# Reading a helical minibinder against an EthD domain, edit by edit

The target is a bacterial EthD domain-containing protein, and the binder is a 64-residue minibinder built from three helices.

Target sequence: MFTMMTVIRKKPEITTEDFRRFMEFDYGPTYVGLPETREYIQHYLSDVMTDGAELPIDAIVKISFDSKEEMMKALQADSYKKAAKMREEFMRETSVGIHSAVVDKTLRLV

Starting binder sequence: VSIAEIIELLQRANELIRDGSDAGRDEGIRLLEEARDLLEQGDPDTQRRGRRFRELIDEYLEER

Modelled complex:
């Protein structure tokens, strides 16, 4: 299982309502439609509970594939390339907005 | 009808709703209803992959 977590910050001019509708009906379905996708979970976030925290995070997304090779195959799809362009409209740039990382270990303690 | 074709309907519907016109919203809602019907009528694989989208469509339409 090859798993990635992605932190997403929306552009400030986009409302939370519009952002979530985009994620639910445009962006998320793209990944669910890829044959290689094994798991796809969106967490929508509000309320910063840490004093002095950086800019709020609007969503955290988990996606899983059978392997890194299957993920690479999935990213060749034209539907994924369309999704990548949609990021530019709704999400802050990579340097301050979207950030993806590979999950090396998942430990469930309860 | 495949899950990919149904997903295209979802994306088109949202595009129309996001446009903000009354006509766009009416057409977008109609496409959401069509997508929901196709998900319900789909083969078992389509129904399994699209179950959460059907539920999301229902929730969206109920809030209106």

Every structure and every change in binding described here is computed, and no experiment has checked them.

## The site and the starting contacts

The target's site combines three kinds of surface. There is a greasy stretch built around Phe25, Pro29 and Val32. Beside it lies a charged helix face with Arg21, Glu24 and Asp26. After Val32 the chain runs into a loop, Leu34 to Thr37, whose backbone is open to hydrogen bonding.

The starting binder meets this site mainly with helices 1 and 3. On helix 1, Ile7 rests against the target's Pro29, Gln11 and Asn14 hydrogen-bond around Asp26, and Arg18 forms a salt bridge with Asp26. On helix 3, Arg49 reaches the backbone of Val32 and Leu34, Phe53 covers Pro29 and Val32, and Leu56 and Tyr60 lie against Phe25.

In each step below, one or more edits are made to the parent, meaning the best design so far. The parent changes only when a step is predicted to improve on it.

## The greasy patch at Pro29 and Val32

The first step is I3L, near the start of helix 1. It is predicted to leave binding about unchanged, so the starting design remains the parent. Ile3 has no lasting contact with the target, and Leu3 only grazes the target's Val32. Leucine and isoleucine are equally greasy and equal in size, which probably explains why so little changes.

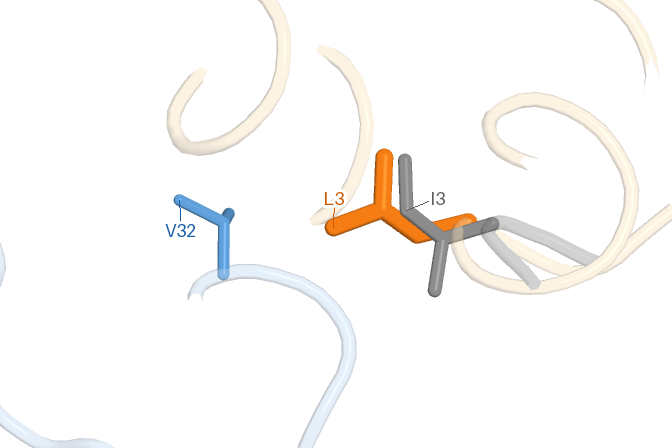
Close-up of I3L beside the target's Val32, with the old side chain in gray, the new one in orange and the target in blue. Throughout, dashed lines are the polar contacts of just the one model drawn; the discussion ignores those that don't recur across predictions.

The next step combines I3L, L10M and F53L. Together they are predicted to boost binding by a large margin, and this design becomes the parent. Leu53 still covers the target's Pro29 and Val32, as Phe53 did, but with a smaller, non-aromatic side chain. On helix 1, Met10 settles against Phe25, which Leu10 had touched only lightly, and Leu3 grazes Val32 and Gly33. Arg49, itself unedited, adds a hydrogen bond to the backbone of Thr37. I3L alone made little difference, so the gain probably lies with the other two edits or with the combination, but nothing here separates them.

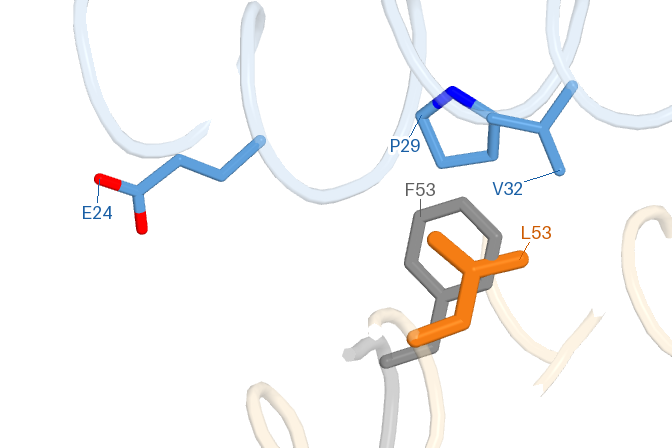
Close-up of F53L with the target's Glu24, Pro29 and Val32.

Q11M and E33R come next, on helices 1 and 2. The pair is predicted to diminish binding, and the parent stays. In the parent, Gln11 hydrogen-bonds to Thr30 and to the backbone of Asp26. Met11 cannot replace those bonds, and instead lies against Thr30, Lys82 and Met86. Residue 33 has no lasting contact with the target before or after. The lost polar contacts are a likely reason for the decline, though the two edits were not tested apart.

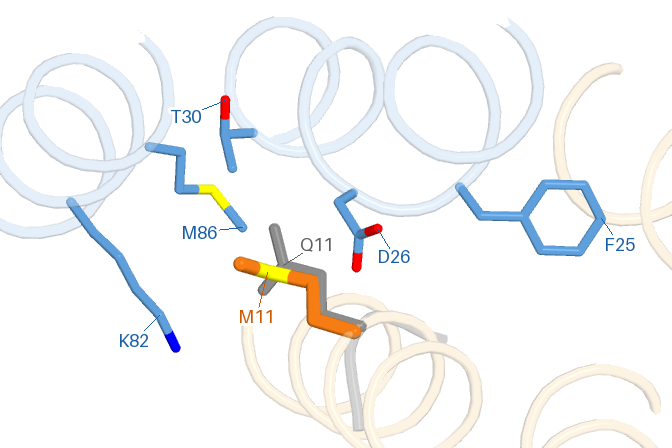
Close-up of Q11M with the target's Phe25, Asp26, Thr30, Lys82 and Met86.

The following step makes three edits along helix 3: L53A, L56I and I57T. It is predicted to diminish binding greatly, so the parent is kept. Before the edits, Leu53 covers Pro29 and Val32, Leu56 lies on Glu24 and Phe25, and Ile57 brushes Phe25. Afterwards the predicted complex is too uncertain for any new contact to be trusted. Two of the edits, L53A and I57T, reduce the greasy surface facing the target, which may be what loosens the fit. The share of each edit is unknown.

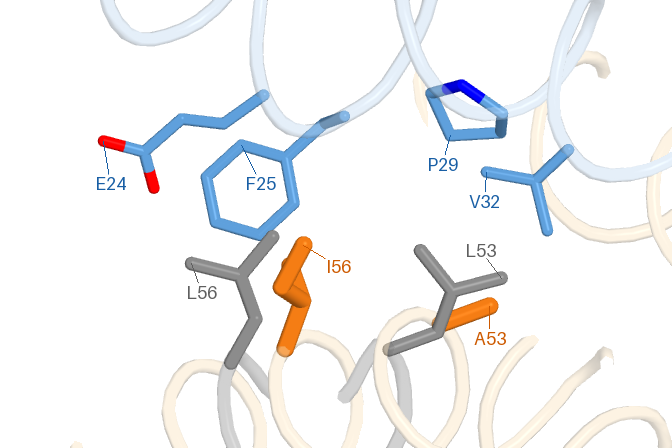
Close-up of L53A and L56I with the target's Glu24, Phe25, Pro29 and Val32.

## The loop at Pro35 and the edge at Gly33

D45Y falls at the start of helix 3, close to the target's loop. This single edit is predicted to boost binding, and the new design becomes the parent. Asp45 has no lasting contact, whereas Tyr45 lightly touches Pro35. Aromatic rings generally sit well against proline, so this small contact may help. Other contacts shift too: the binder's Ile17 and Tyr60 now rest on Arg21, while Asn14 gives up its contacts with Phe25 and Asp26.

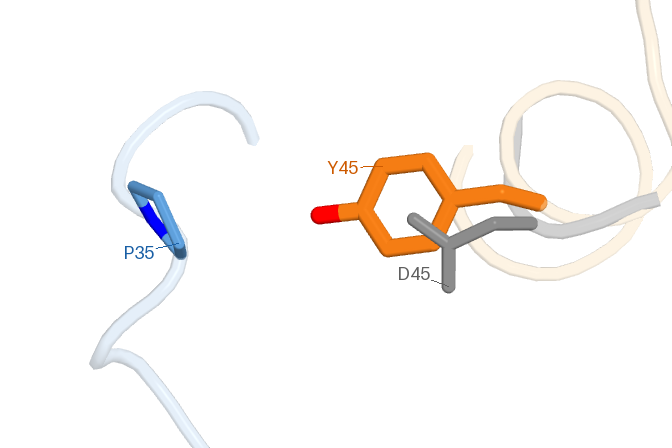
Close-up of D45Y beside the target's Pro35.

Position 3 returns with L3A. Trimming this side chain is predicted to diminish binding greatly, and the parent stands. Leu3 had grazed the target's Val32, and Ala3 reaches nothing. Some contacts actually appear elsewhere, including a hydrogen bond from Gln11 to Lys82 and one from Asn14 to Asp26. The lost greasy surface is a plausible cause, but such a light contact does not fully account for so large a drop.

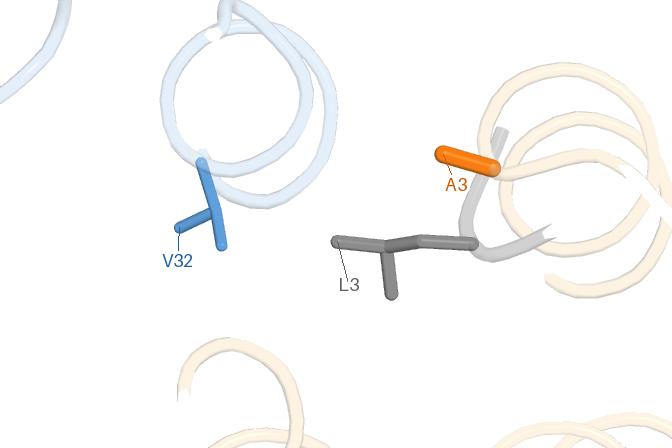
Close-up of L3A beside the target's Val32.

L3Y then tries the opposite change at the same position, a large aromatic side chain. It too is predicted to diminish binding greatly, and the parent is unchanged. Tyr3 does find a surface, resting on Gly33, and Arg49 gains contact with Val32. In exchange, Leu53 loses its own contact with Val32. The bulk of tyrosine may disturb the neighboring fit, which would agree with a medium-sized greasy residue being tolerated here.

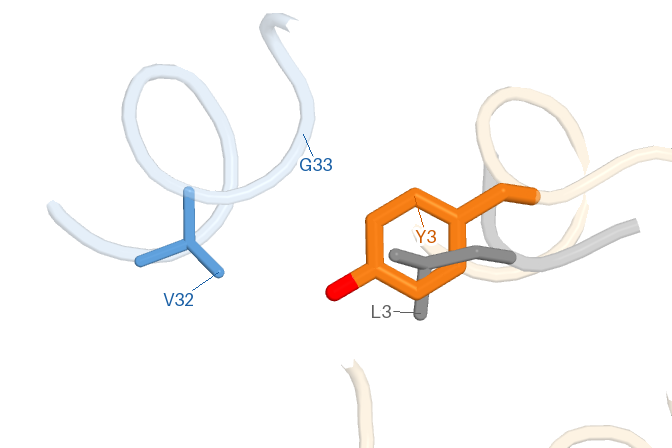
Close-up of L3Y with the target's Val32 and Gly33.

## Back to the center of the patch

I7Y, L53M and L56N are made together, one on helix 1 and two on helix 3. The trio is predicted to diminish binding greatly, so the parent carries on. In the parent, Ile7 rests on Pro29, Leu53 on Pro29 and Val32, and Leu56 on Glu24 and Phe25. With all three changed, the prediction no longer places the binder reliably. L56N puts a polar group against a greasy ring, which could contribute, but this step cannot divide the blame.

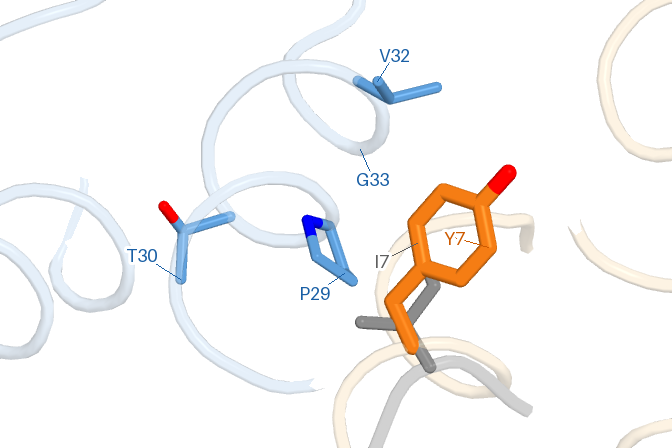
Close-up of I7Y with the target's Pro29, Thr30, Val32 and Gly33.

L53K tests position 53 by itself. It is predicted to diminish binding greatly, and the parent remains. Leu53 had covered Pro29 and Val32, and with lysine there the predicted placement becomes unreliable. A positive charge is costly to bury against two greasy residues, which is the likely reason.

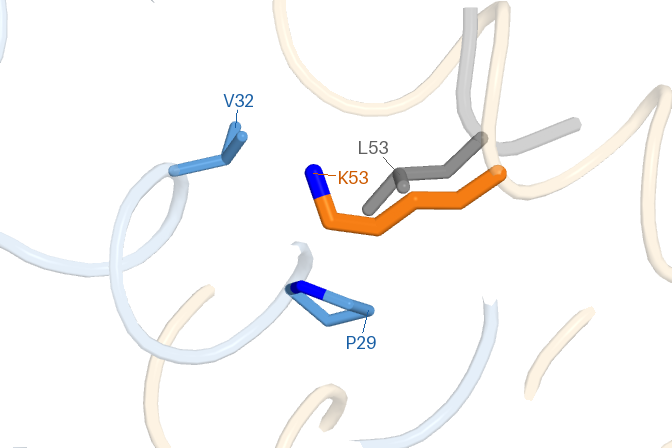
Close-up of L53K with the target's Pro29 and Val32.

## The Phe25 and Arg21 face

L56P places a proline within helix 3, where the parent has Leu56 against Glu24 and Phe25. It is predicted to boost binding, and this design becomes the parent. Pro56 keeps both of those contacts. Nearby, Arg49 gains contact with Pro35, Tyr60 leaves Arg21, and Glu59 comes close to Glu24, which has the same charge. Proline usually disfavors a helix, and these mixed changes do not explain the gain.

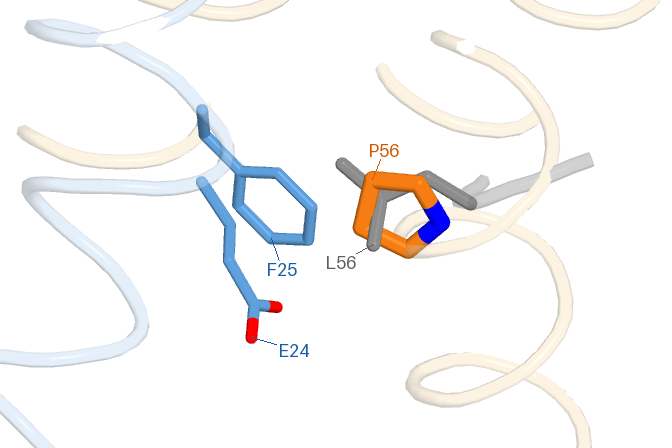
Close-up of L56P with the target's Glu24 and Phe25.

N14Q and R18H are neighboring edits on helix 1. The pair is predicted to boost binding, and it is carried forward as the parent. Asn14 had hydrogen-bonded to Arg21 and rested on Arg21 and Phe25. Gln14 keeps the hydrogen bond and now lies against Arg21, Phe22 and Asp26. Arg18, which in the parent had paired with Glu89 and touched Phe90, gives way to His18, which rests on Asp18 and Phe90. Glutamine's extra length may explain its wider reach, but which edit brings the gain is not known.

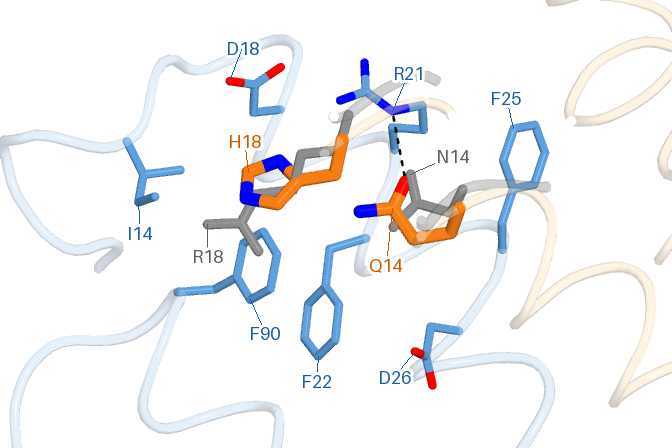
Close-up of N14Q and R18H with the target's Ile14, Asp18, Arg21, Phe22, Phe25, Asp26 and Phe90.

Next come L32F on helix 2, with L53V and Y60L on helix 3. This set is predicted to diminish binding greatly, and the parent holds. Leu32 and Tyr60 both lie against the target's Phe25, while Leu53 covers Pro29 and Val32. After the edits no placement can be trusted. All three new side chains are still greasy, so polarity alone is unlikely to be the cause; changes in size and shape are a possible one.

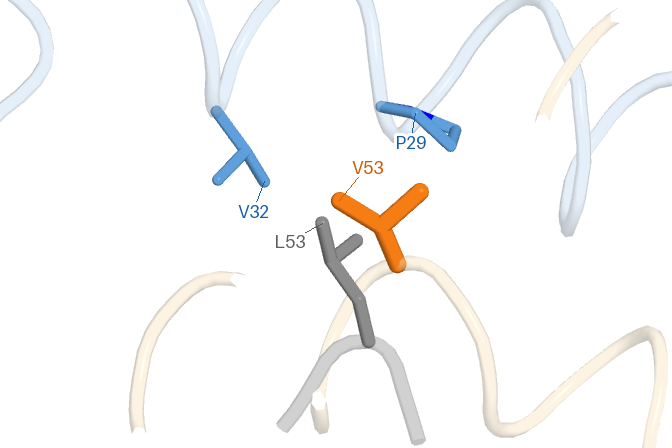
Close-up of L53V, laid onto the earlier design's pose, with the target's Pro29 and Val32.

## Single positions under test

I7Y now stands alone on helix 1. It is predicted to diminish binding greatly, and the parent is retained. Ile7 rests on Pro29, and once tyrosine replaces it the predicted complex loses its certainty. Tyrosine is larger and carries a polar hydroxyl, so it may simply not fit the space isoleucine fills.

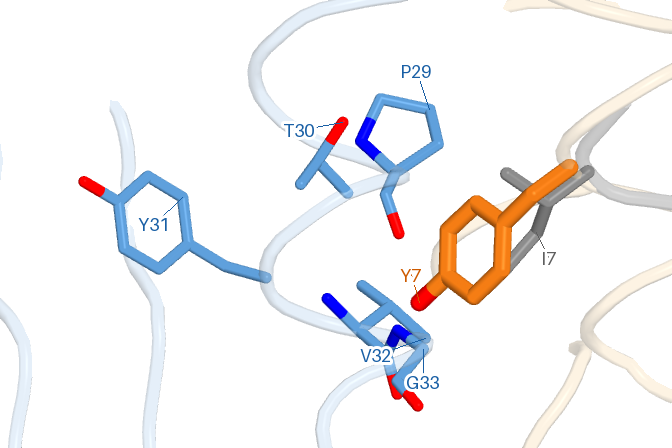
Close-up of I7Y, laid onto the earlier design's pose, with the target's Pro29, Thr30, Tyr31, Val32 and Gly33.

E15K reverses a charge on helix 1. It is predicted to leave binding about the same, so the parent does not change. Glu15 sits near Asp26, a like charge that ought to be mildly unfavorable. Lys15 removes that clash but makes no lasting contact of its own, which may be why nothing is gained.

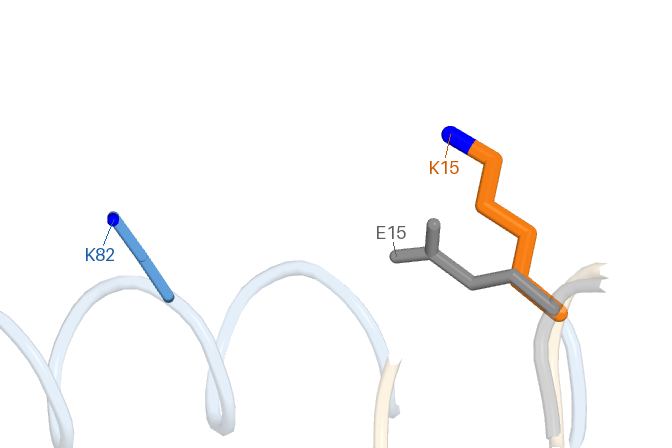
Close-up of E15K with the target's Lys82.

Q14R and Y60S are made together, on helices 1 and 3. They are predicted to diminish binding greatly, and the parent stays in place. Gln14 had hydrogen-bonded to Arg21, and Tyr60 had covered Phe25. The new complex cannot be placed with confidence. Arginine would bring a second positive charge towards Arg21, and serine offers little surface to Phe25; either could hurt, and they were not tried separately.

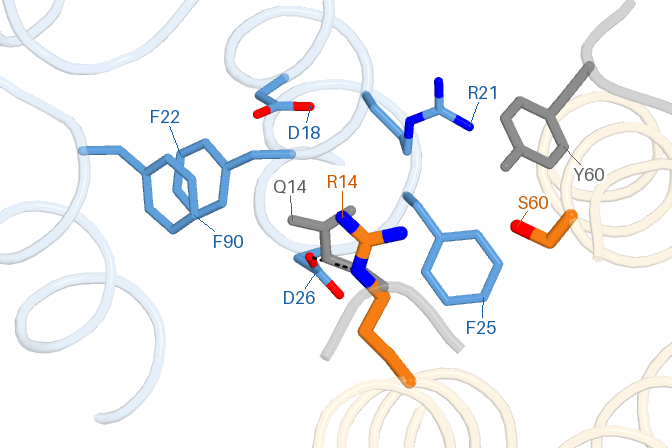
Close-up of Q14R and Y60S with the target's Asp18, Arg21, Phe22, Phe25, Asp26 and Phe90.

R49M removes the charged side chain on helix 3 that faces the loop. It is predicted to diminish binding greatly, and the parent is again kept. Arg49 hydrogen-bonds to the backbone of Val32, Leu34 and Thr37, despite lying near the like-charged Arg38. Methionine cannot make those bonds. The binder is instead predicted to sit differently, with Met49 against Ile14, Phe22 and Phe90. Losing the polar anchor is the probable reason.

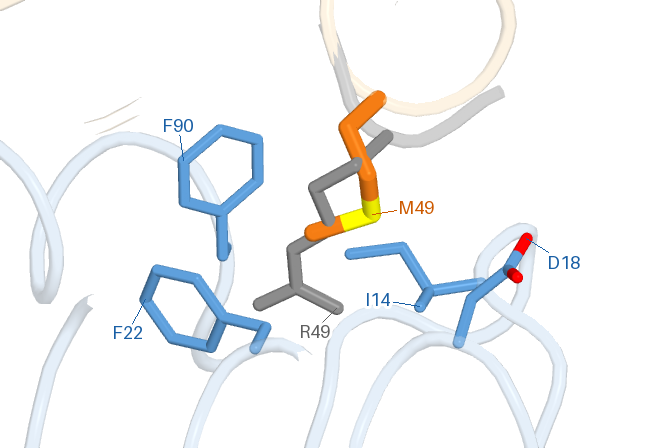
Close-up of R49M, with the old binder laid onto the new pose, and the target's Ile14, Asp18, Phe22 and Phe90.

## The best design

The best design is therefore the parent that came out of N14Q and R18H. It differs from the start by I3L, L10M, N14Q, R18H, D45Y, F53L and L56P, and it is predicted to bind far better than the starting design.

Final binder sequence: VSLAEIIELMQRAQELIHDGSDAGRDEGIRLLEEARDLLEQGDPYTQRRGRRLREPIDEYLEER

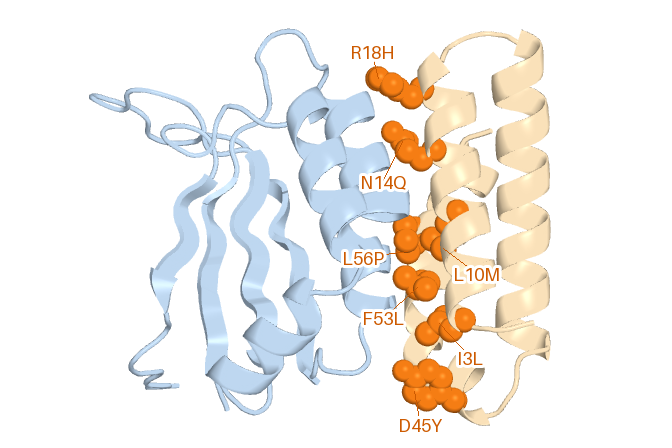
The whole final complex, with the target in pale blue, the binder in pale orange and the side chains that differ from the start as orange spheres.

## What this target wants from a binder

The predictions favor a compact greasy core over Pro29 and Val32. Leucine at 53 serves it well, and lysine there is strongly disfavored. Alanine, methionine and valine also appeared in losing designs, but always with other edits, so the case against them is weaker. Isoleucine at 7 is preferred to tyrosine, a result that holds when the edit is made alone. At position 3, leucine or isoleucine suits the edge of the patch, while alanine is too small and tyrosine apparently too large.

Arg49 is the clearest polar anchor. A side chain that can hydrogen-bond to the exposed backbone from Val32 to Thr37 is favored there, and a greasy replacement is not. Gln11 seems to play a similar part near Asp26 and Thr30, though its only test came with a second edit.

Around Phe25, the best design uses Met10, Leu32, Pro56 and Tyr60. Proline at 56 is favored for reasons the contacts do not reveal, so it is a poor basis for a general rule. Tyr60 looks worth keeping, but it was never changed alone. Near Arg21, an uncharged polar side chain such as Gln14 fits the predictions, and adding positive charge is a risk. His18 works alongside Gln14, which suggests that a salt bridge at position 18 is not essential.

At the rim, a tyrosine at 45 near Pro35 is favored, while the charge at 15 matters little. For a new binder, the predictions favor keeping the greasy center medium-sized and uncharged, holding the loop's backbone with arginine, and trying changes at the edges first.